# Mutational analysis of a nanobody designed against a Rhizobium BON domain protein

## Starting design

The starting design was a 125-residue nanobody modelled against a BON domain-containing protein from an unclassified Rhizobium.

Target sequence: MVMPERNFHGLRPQSDLETPNGASLETRVANALAKDGSLDASNIVVIDVNGQITLRGAVSSKAEARRATEVAGSIDGVSSIVNDLEIVAGNG

Starting nanobody: EVQLVESGGGLVQPGGSLRLSCAASGFTVDNHTIAWFRQAPGKEREGVSGIIVEIDLPYYADSVKGRFTISSDNAKNTVYLQMNSLRPEDTAVYYCARAKEDIYGNLGPSKFDYWGKGTLVTVSS

Predicted structure:
Amino acid sequence: MVMPERNFHGLRPQSDLETPNGASLETRVANALAKDGSLDASNIVVIDVNGQITLRGAVSSKAEARRATEVAGSIDGVSSIVNDLEIVAGNG
Amino acid sequence: EVQLVESGGGLVQPGGSLRLSCAASGFTVDNHTIAWFRQAPGKEREGVSGIIVEIDLPYYADSVKGRFTISSDNAKNTVYLQMNSLRPEDTAVYYCARAKEDIYGNLGPSKFDYWGKGTLVTVSS
Repeated sequence: MVMPERNFHGLRPQSDLETPNGASLETRVANALAKDGSLDASNIVVIDVNGQITLRGAVSSKAEARRATEVAGSIDGVSSIVNDLEIVAGNG
Repeated sequence: EVQLVESGGGLVQPGGSLRLSCAASGFTVDNHTIAWFRQAPGKEREGVSGIIVEIDLPYYADSVKGRFTISSDNAKNTVYLQMNSLRPEDTAVYYCARAKEDIYGNLGPSKFDYWGKGTLVTVSS
């Protein structure tokens, strides 16, 4: 087996796994919702179809539905949001 | 059955204001997204503003943000577009439309299934 000569420049990009394709748009939106302190995202399902995000599930108020939609829309790569959230009034 | 009727268009000087109305019948606006589109001669119909009425969430195209305000009056089953600081490039036929689903963001015309016949807005000295 003949090895090619080494050069002092590394040939393997260090970014091979730094930005995995597994960080999907769907995941990035879901993470942003989970981190937002003004809403409870535990009952929200995020679905991505080519940059159109659908929000399904339940929130406790119109303000939370509004906030979830705004947060999702702020994520780079989101073209539009379909709001399919139910508002299940708990504490009024 | 489902109808959308625009009114309030007219001739106005640059810097002026107009308020457009979109009166709906055959459905309740509170359960839908209603949007305004416009089409100038020789141009494609473009989204201007929309509102998810139930959650009072408005959207604005960048070209009108800060100058236009969309709102609804559920008692009158009507959606309004307040247009301030009008410019000649705002001249167009304005249409209101009902979305197939509650949608926020990029307002593609294919997302809308019922359209009004339009009202003409002319901004000229």

Numbering runs sequentially along each chain and follows no antibody scheme. All structures and binding outcomes were computed, and none was checked by experiment.

The nanobody sat on the target through two loops. In CDR2, Ile55 lay against Lys62, Ala65 and Arg66 of a target helix and made a backbone hydrogen bond to Arg66, while Leu57 covered Arg66, Thr69 and Glu70. CDR3 ran along a target strand, with Glu101 against Val82, Ile103 against Ser80, and the backbones of Asp102 and Tyr104 bonded to those of Asn83 and Ile81. Tyr104 also rested on the target's Thr69 and Ile81, and Lys111 hydrogen-bonded to the target's Gln52.

Each trial mutated the working design, the best nanobody up to that point, and was compared with it.

## Trial 1: Leu57 to Glu and Ile103 to Gly

The variant with Leu57 to Glu and Ile103 to Gly looked like a far worse binder in the prediction. It could not be placed reliably on the target. Glutamate put a negative charge where leucine had touched the target's Glu70, and glycine removed the side chain beside the target's Ser80. Either could have been responsible.

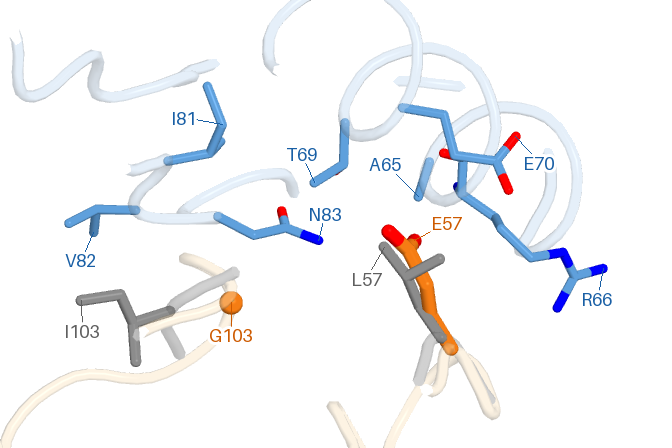
Leu57 to Glu and Ile103 to Gly, overlaid on the earlier pose near Arg66, Thr69, Glu70 and Ile81 to Asn83, with old side chains gray, new ones orange and target residues blue. Each close-up shows one of several predicted models, with close polar atoms joined by dashes; the text follows the consensus of the predictions, so the two can differ.

## Trial 2: Leu57 to Thr and Tyr104 to Gly

Given Leu57 to Thr and Tyr104 to Gly, the model expected greatly diminished binding. No dependable pose emerged. Threonine offered less nonpolar surface to the target helix, and glycine removed the ring that had spanned the target's Thr69 and Ile81. Their separate costs were unresolved.

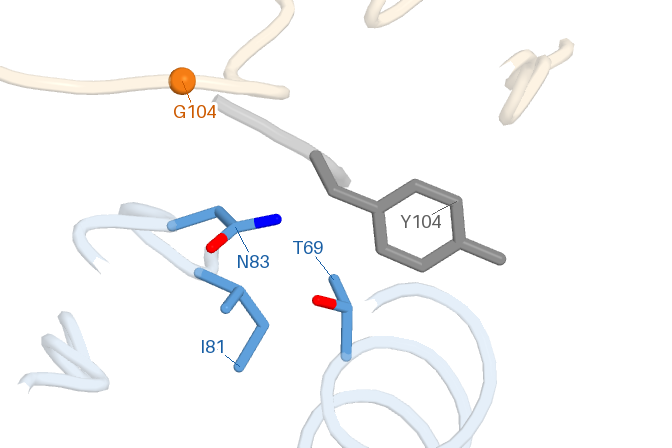
Tyr104 to Gly, overlaid on the earlier pose beside target Thr69, Ile81 and Asn83.

## Trial 3: Leu57 to Phe

With Leu57 to Phe, the complex was predicted to be much less stable. Its geometry again became uncertain. Phenylalanine is hydrophobic like leucine but larger and flat, which suggested that the surface formed by the target's Arg66, Thr69 and Glu70 was selective for shape.

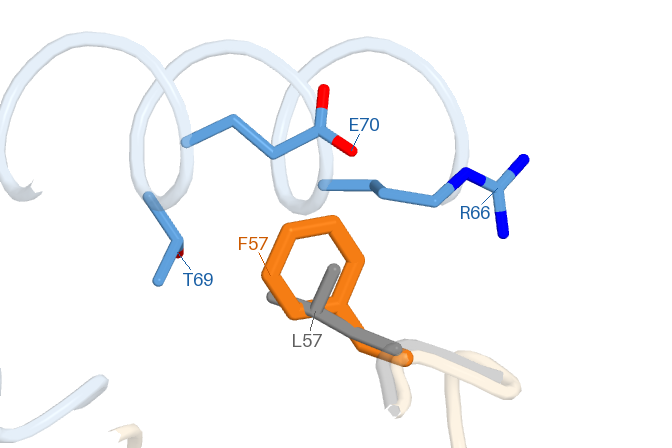
Leu57 to Phe, overlaid on the earlier pose beside target Arg66, Thr69 and Glu70.

## Trial 4: Ile52 to Ser

Mutating the binder's Ile52 to Ser undermined the predicted interaction. Isoleucine had only grazed the target's Asn83, and serine made no lasting contact. The binder's Asp102 gained a hydrogen bond to Asn83, but Ile55 lost its hold on the target's Lys62. Ile52 may therefore have served mainly to support the CDR2 loop.

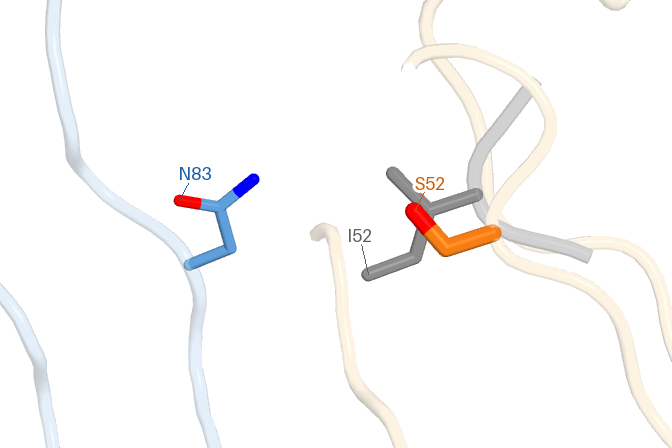
Ile52 to Ser beside target Asn83.

## Trial 5: Glu54 to Ser

The Glu54 to Ser variant looked like neither a better nor a worse binder in the model. Glutamate had brushed the target's Lys62 and Ile87, and serine brushed only Lys62. The nearby opposite charges apparently contributed little, as is common at a solvent-exposed rim. Glu54 was kept.

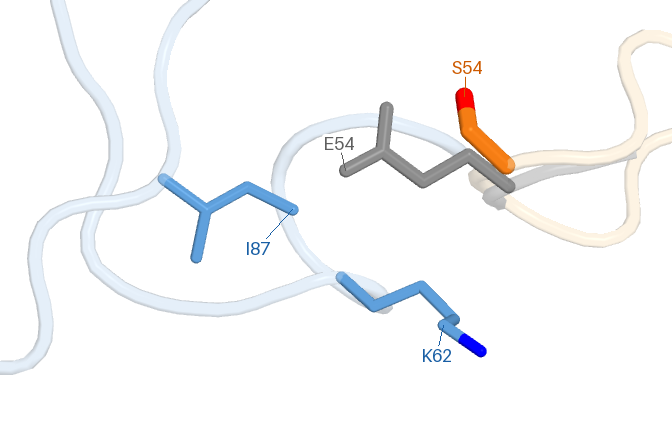
Glu54 to Ser near target Lys62 and Ile87.

## Trial 6: Asp102 to Phe

Given Asp102 to Phe, the model expected diminished binding. The backbone bond to the target's Asn83 persisted, the ring settled against that residue, and the binder's Asn106 picked up contact with the target's Ser79. These gains did not explain the decline, although a bulky ring may have suited this polar spot poorly.

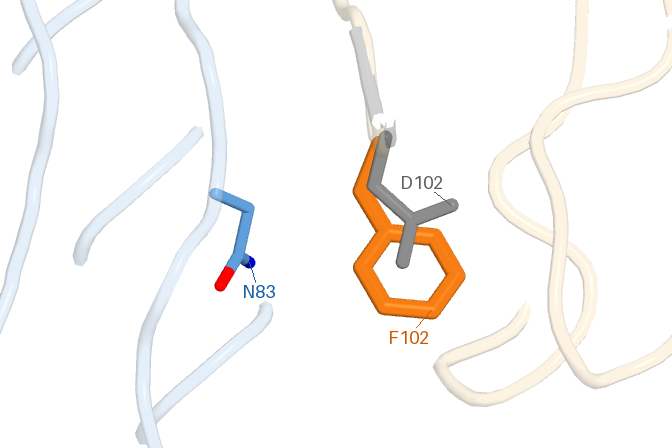
Asp102 to Phe beside target Asn83.

## Trial 7: Tyr104 to Lys

Once the binder acquired Tyr104 to Lys, the complex was predicted to be far less stable. The model found no convincing placement for it. Tyrosine had bridged the target's helix and strand at Thr69 and Ile81. A flexible, charged lysine probably could not supply that broad, largely nonpolar face, which the glycine of trial 2 had also lacked.

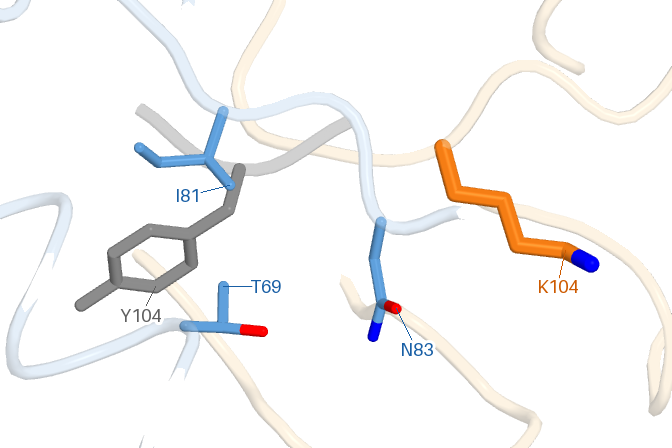
Tyr104 to Lys, overlaid on the earlier pose beside target Thr69, Ile81 and Asn83.

## Trial 8: Asp102 to Ile and Lys111 to Glu

Together, Asp102 to Ile and Lys111 to Glu reinforced the predicted interaction. Ile102 kept the backbone bond to the target's Asn83 and added side-chain contact with it. Glu111 gave up lysine's hydrogen bond to the target's Gln52 and barely reached that residue, so the bond was evidently dispensable. Neither mutation could be credited alone, and both entered the working design.

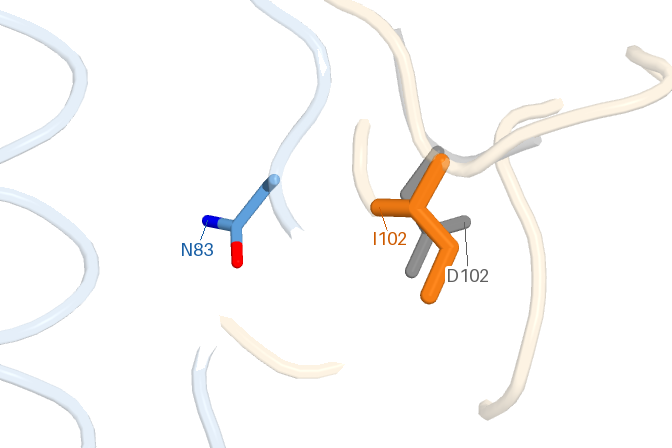
Asp102 to Ile beside target Asn83.

## Trial 9: Ile55 to Gln and Ile102 to Gln

The variant carrying Ile55 to Gln and Ile102 to Gln looked like a much poorer binder in the prediction. Gln55 still touched the target's Ala65 and Arg66 and formed a hydrogen bond to Asn83, but lost the Lys62 contact and the backbone bond to Arg66. Gln102 retained only its backbone bond to Asn83. A looser fit against the helix was a plausible cause, though neither mutation was isolated.

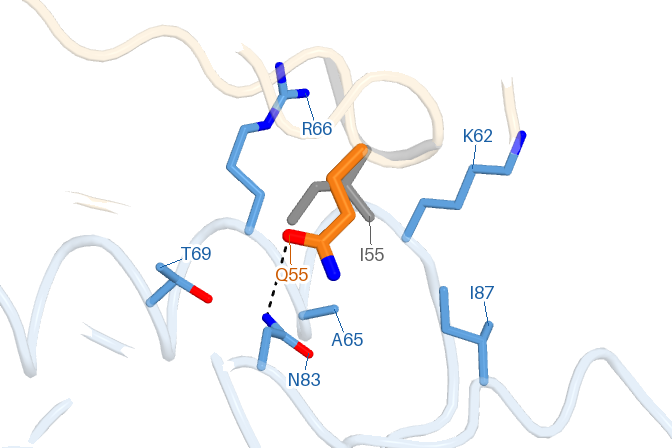
Ile55 to Gln among target Lys62, Ala65, Arg66 and Asn83.

## Trial 10: Ile55 to Lys and Glu101 to Gly

Given Ile55 to Lys and Glu101 to Gly, the model expected sharply diminished binding. It settled on no reliable pose. Lysine brought a positive charge toward the target's Lys62 and Arg66, while glycine removed the side chain that had rested on the target's Val82. Repulsion, lost contact or both may have contributed.

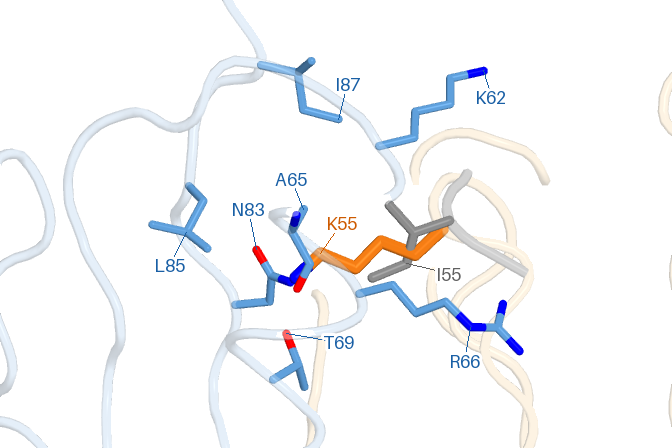
Ile55 to Lys, overlaid on the earlier pose near target Lys62, Ala65 and Arg66.

## Trial 11: Asp56 to Ser and Ile103 to Thr

With Asp56 to Ser and Ile103 to Thr, the complex was predicted to be less stable. In the working design, Asp56 made a backbone hydrogen bond to the target's Arg66, whereas serine hardly met it and offered no complementary charge. Ile103 had contacted the target's Ser80 and Val82, but the smaller threonine reached only Val82. Both loops thus lost contact, and either loss could have mattered.

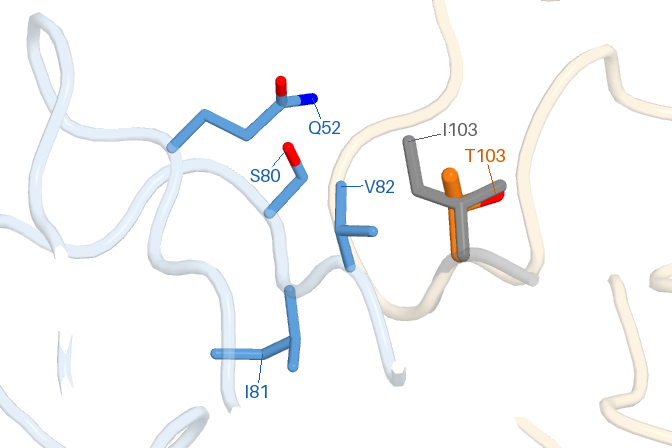
Ile103 to Thr near target Gln52, Ser80, Ile81 and Val82.

## Trial 12: Ile102 to Asn

Mutating Ile102 to Asn strengthened the predicted interaction. Asparagine kept the backbone bond to the target's Asn83 without isoleucine's side-chain contact. Elsewhere, the binder's Glu54 gained a backbone bond to the target's Lys62, while Asp56 lost its bond to Arg66 and Ile103 its contact with Val82. This exchange did not clearly explain the gain, although a compact, neutral amide may have suited the polar neighbor. Asn102 joined the working design.

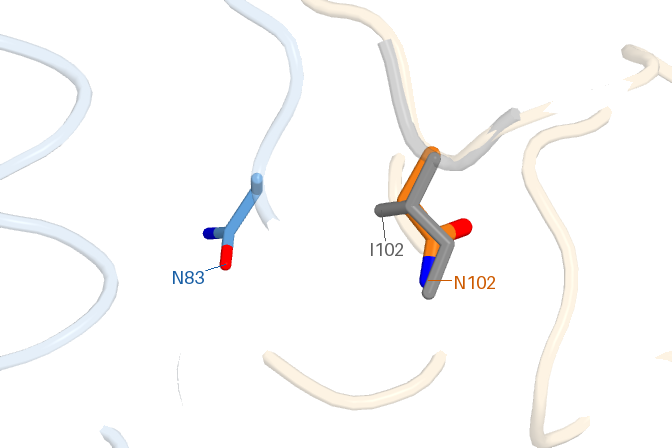
Ile102 to Asn beside target Asn83.

## Trial 13: Ile55 to His and Leu57 to Gln

The variant with Ile55 to His and Leu57 to Gln looked like a far weaker binder in the model. The nanobody shifted on the target. His55 kept the Ala65 contact and the backbone bond to Arg66, but traded contact with Lys62 and Arg66 for Ile87. Gln57 stayed on the target's Arg66 and Thr69 but left Glu70. The more polar pair appeared to seat CDR2 less well.

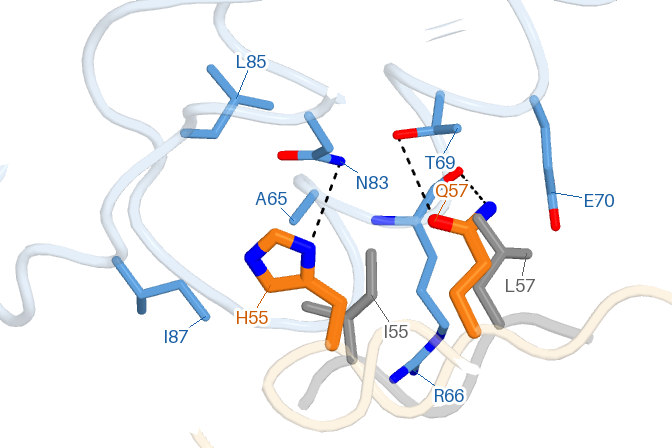
Ile55 to His and Leu57 to Gln near target Ala65, Arg66, Thr69, Glu70 and Ile87.

## Trial 14: Leu57 to His

Given Leu57 to His alone, the model expected greatly reduced binding. Histidine still lay against the target's Arg66 and Glu70, and replaced leucine's close contact with Thr69 by a hydrogen bond. That bond apparently could not compensate for the loss of a well-fitted aliphatic side chain.

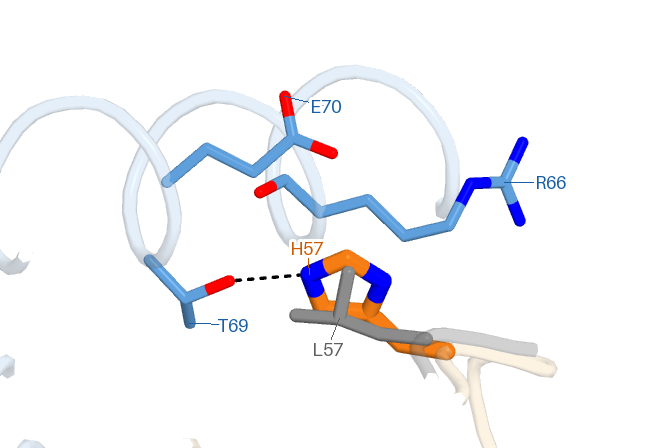
Leu57 to His beside target Arg66, Thr69 and Glu70.

## Trial 15: Leu57 to Pro

When the binder acquired Leu57 to Pro, the complex was predicted to be much less stable. Its pose could not be established. Proline lacks leucine's reach toward the target's Arg66, Thr69 and Glu70, and its constrained backbone may also have distorted CDR2.

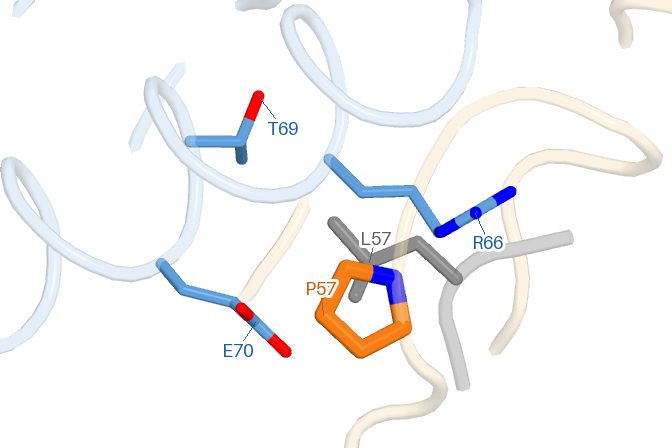
Leu57 to Pro, overlaid on the earlier pose beside target Arg66, Thr69 and Glu70.

## Trial 16: Gly105 to Leu

Mutating Gly105 to Leu reinforced the predicted interaction. Glycine had made no consistent contact, whereas leucine reached the target's Gly73, where the absence of a side chain presumably left helix surface available to cover. The binder's Glu54 exchanged its backbone bond to the target's Lys62 for contact with Ile87. Asn106 lost a backbone bond to the target's Ser79 and took over the Ser80 contact from Ile103. Leu105 was retained.

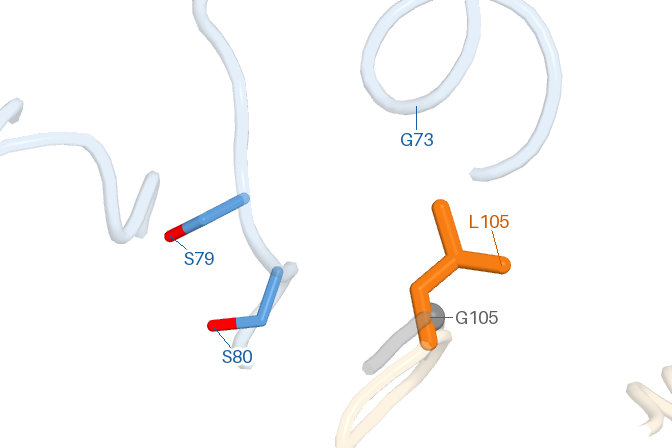
Gly105 to Leu near target Gly73, Ser79 and Ser80.

## Final design

The best design carried Asp102 to Asn, Gly105 to Leu and Lys111 to Glu.

Final nanobody: EVQLVESGGGLVQPGGSLRLSCAASGFTVDNHTIAWFRQAPGKEREGVSGIIVEIDLPYYADSVKGRFTISSDNAKNTVYLQMNSLRPEDTAVYYCARAKENIYLNLGPSEFDYWGKGTLVTVSS

It was predicted to bind far better than the starting design, with a confidently modelled interface. In this model, the binder's Asp56 made both a backbone hydrogen bond and a salt bridge to the target's Arg66, and Asn102 lay against the target's Asn83 as well as bonding to its backbone.

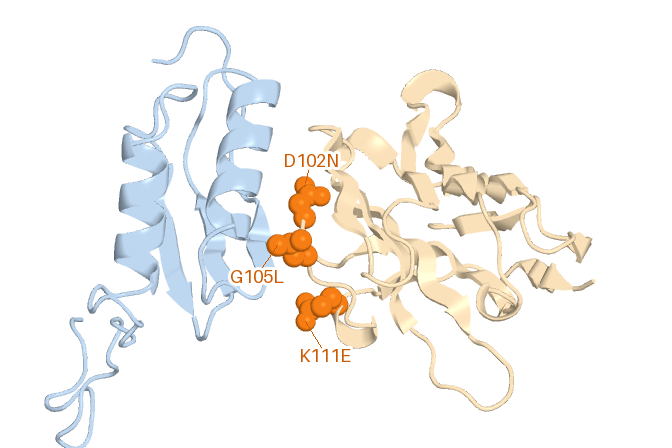
The final complex, with the target pale blue, the binder pale orange and the side chains that differ from the start as orange spheres.

## What the predictions favored

On the target helix, the predictions favored branched aliphatic side chains: Ile55 against Lys62, Ala65 and Arg66, Leu57 against Arg66, Thr69 and Glu70, and Leu105 over Gly73. Although much of this surface is charged, the carbon stems of its side chains can support nonpolar contact. The evidence was firmest for Leu57, where Phe, His and Pro each caused a large predicted loss alone. Ile55 was replaced only alongside other mutations.

Along the target strand, the predictions favored backbone pairing with Ile81 and Asn83, the aromatic Tyr104 bridging to Thr69, and a compact, neutral asparagine at binder position 102. The binder's Ile52 appeared useful as support, while position 54 tolerated serine and the bond from position 111 was expendable. The case for keeping Asp56, Glu101 and Ile103 rested on their contacts and on paired mutations.

The predictions argued against polar or charged residues at binder positions 55 and 57, a bulky ring at 57 or 102, and loss of the ring at 104. A new hydrogen bond did not make up for a poorer fit against the helix.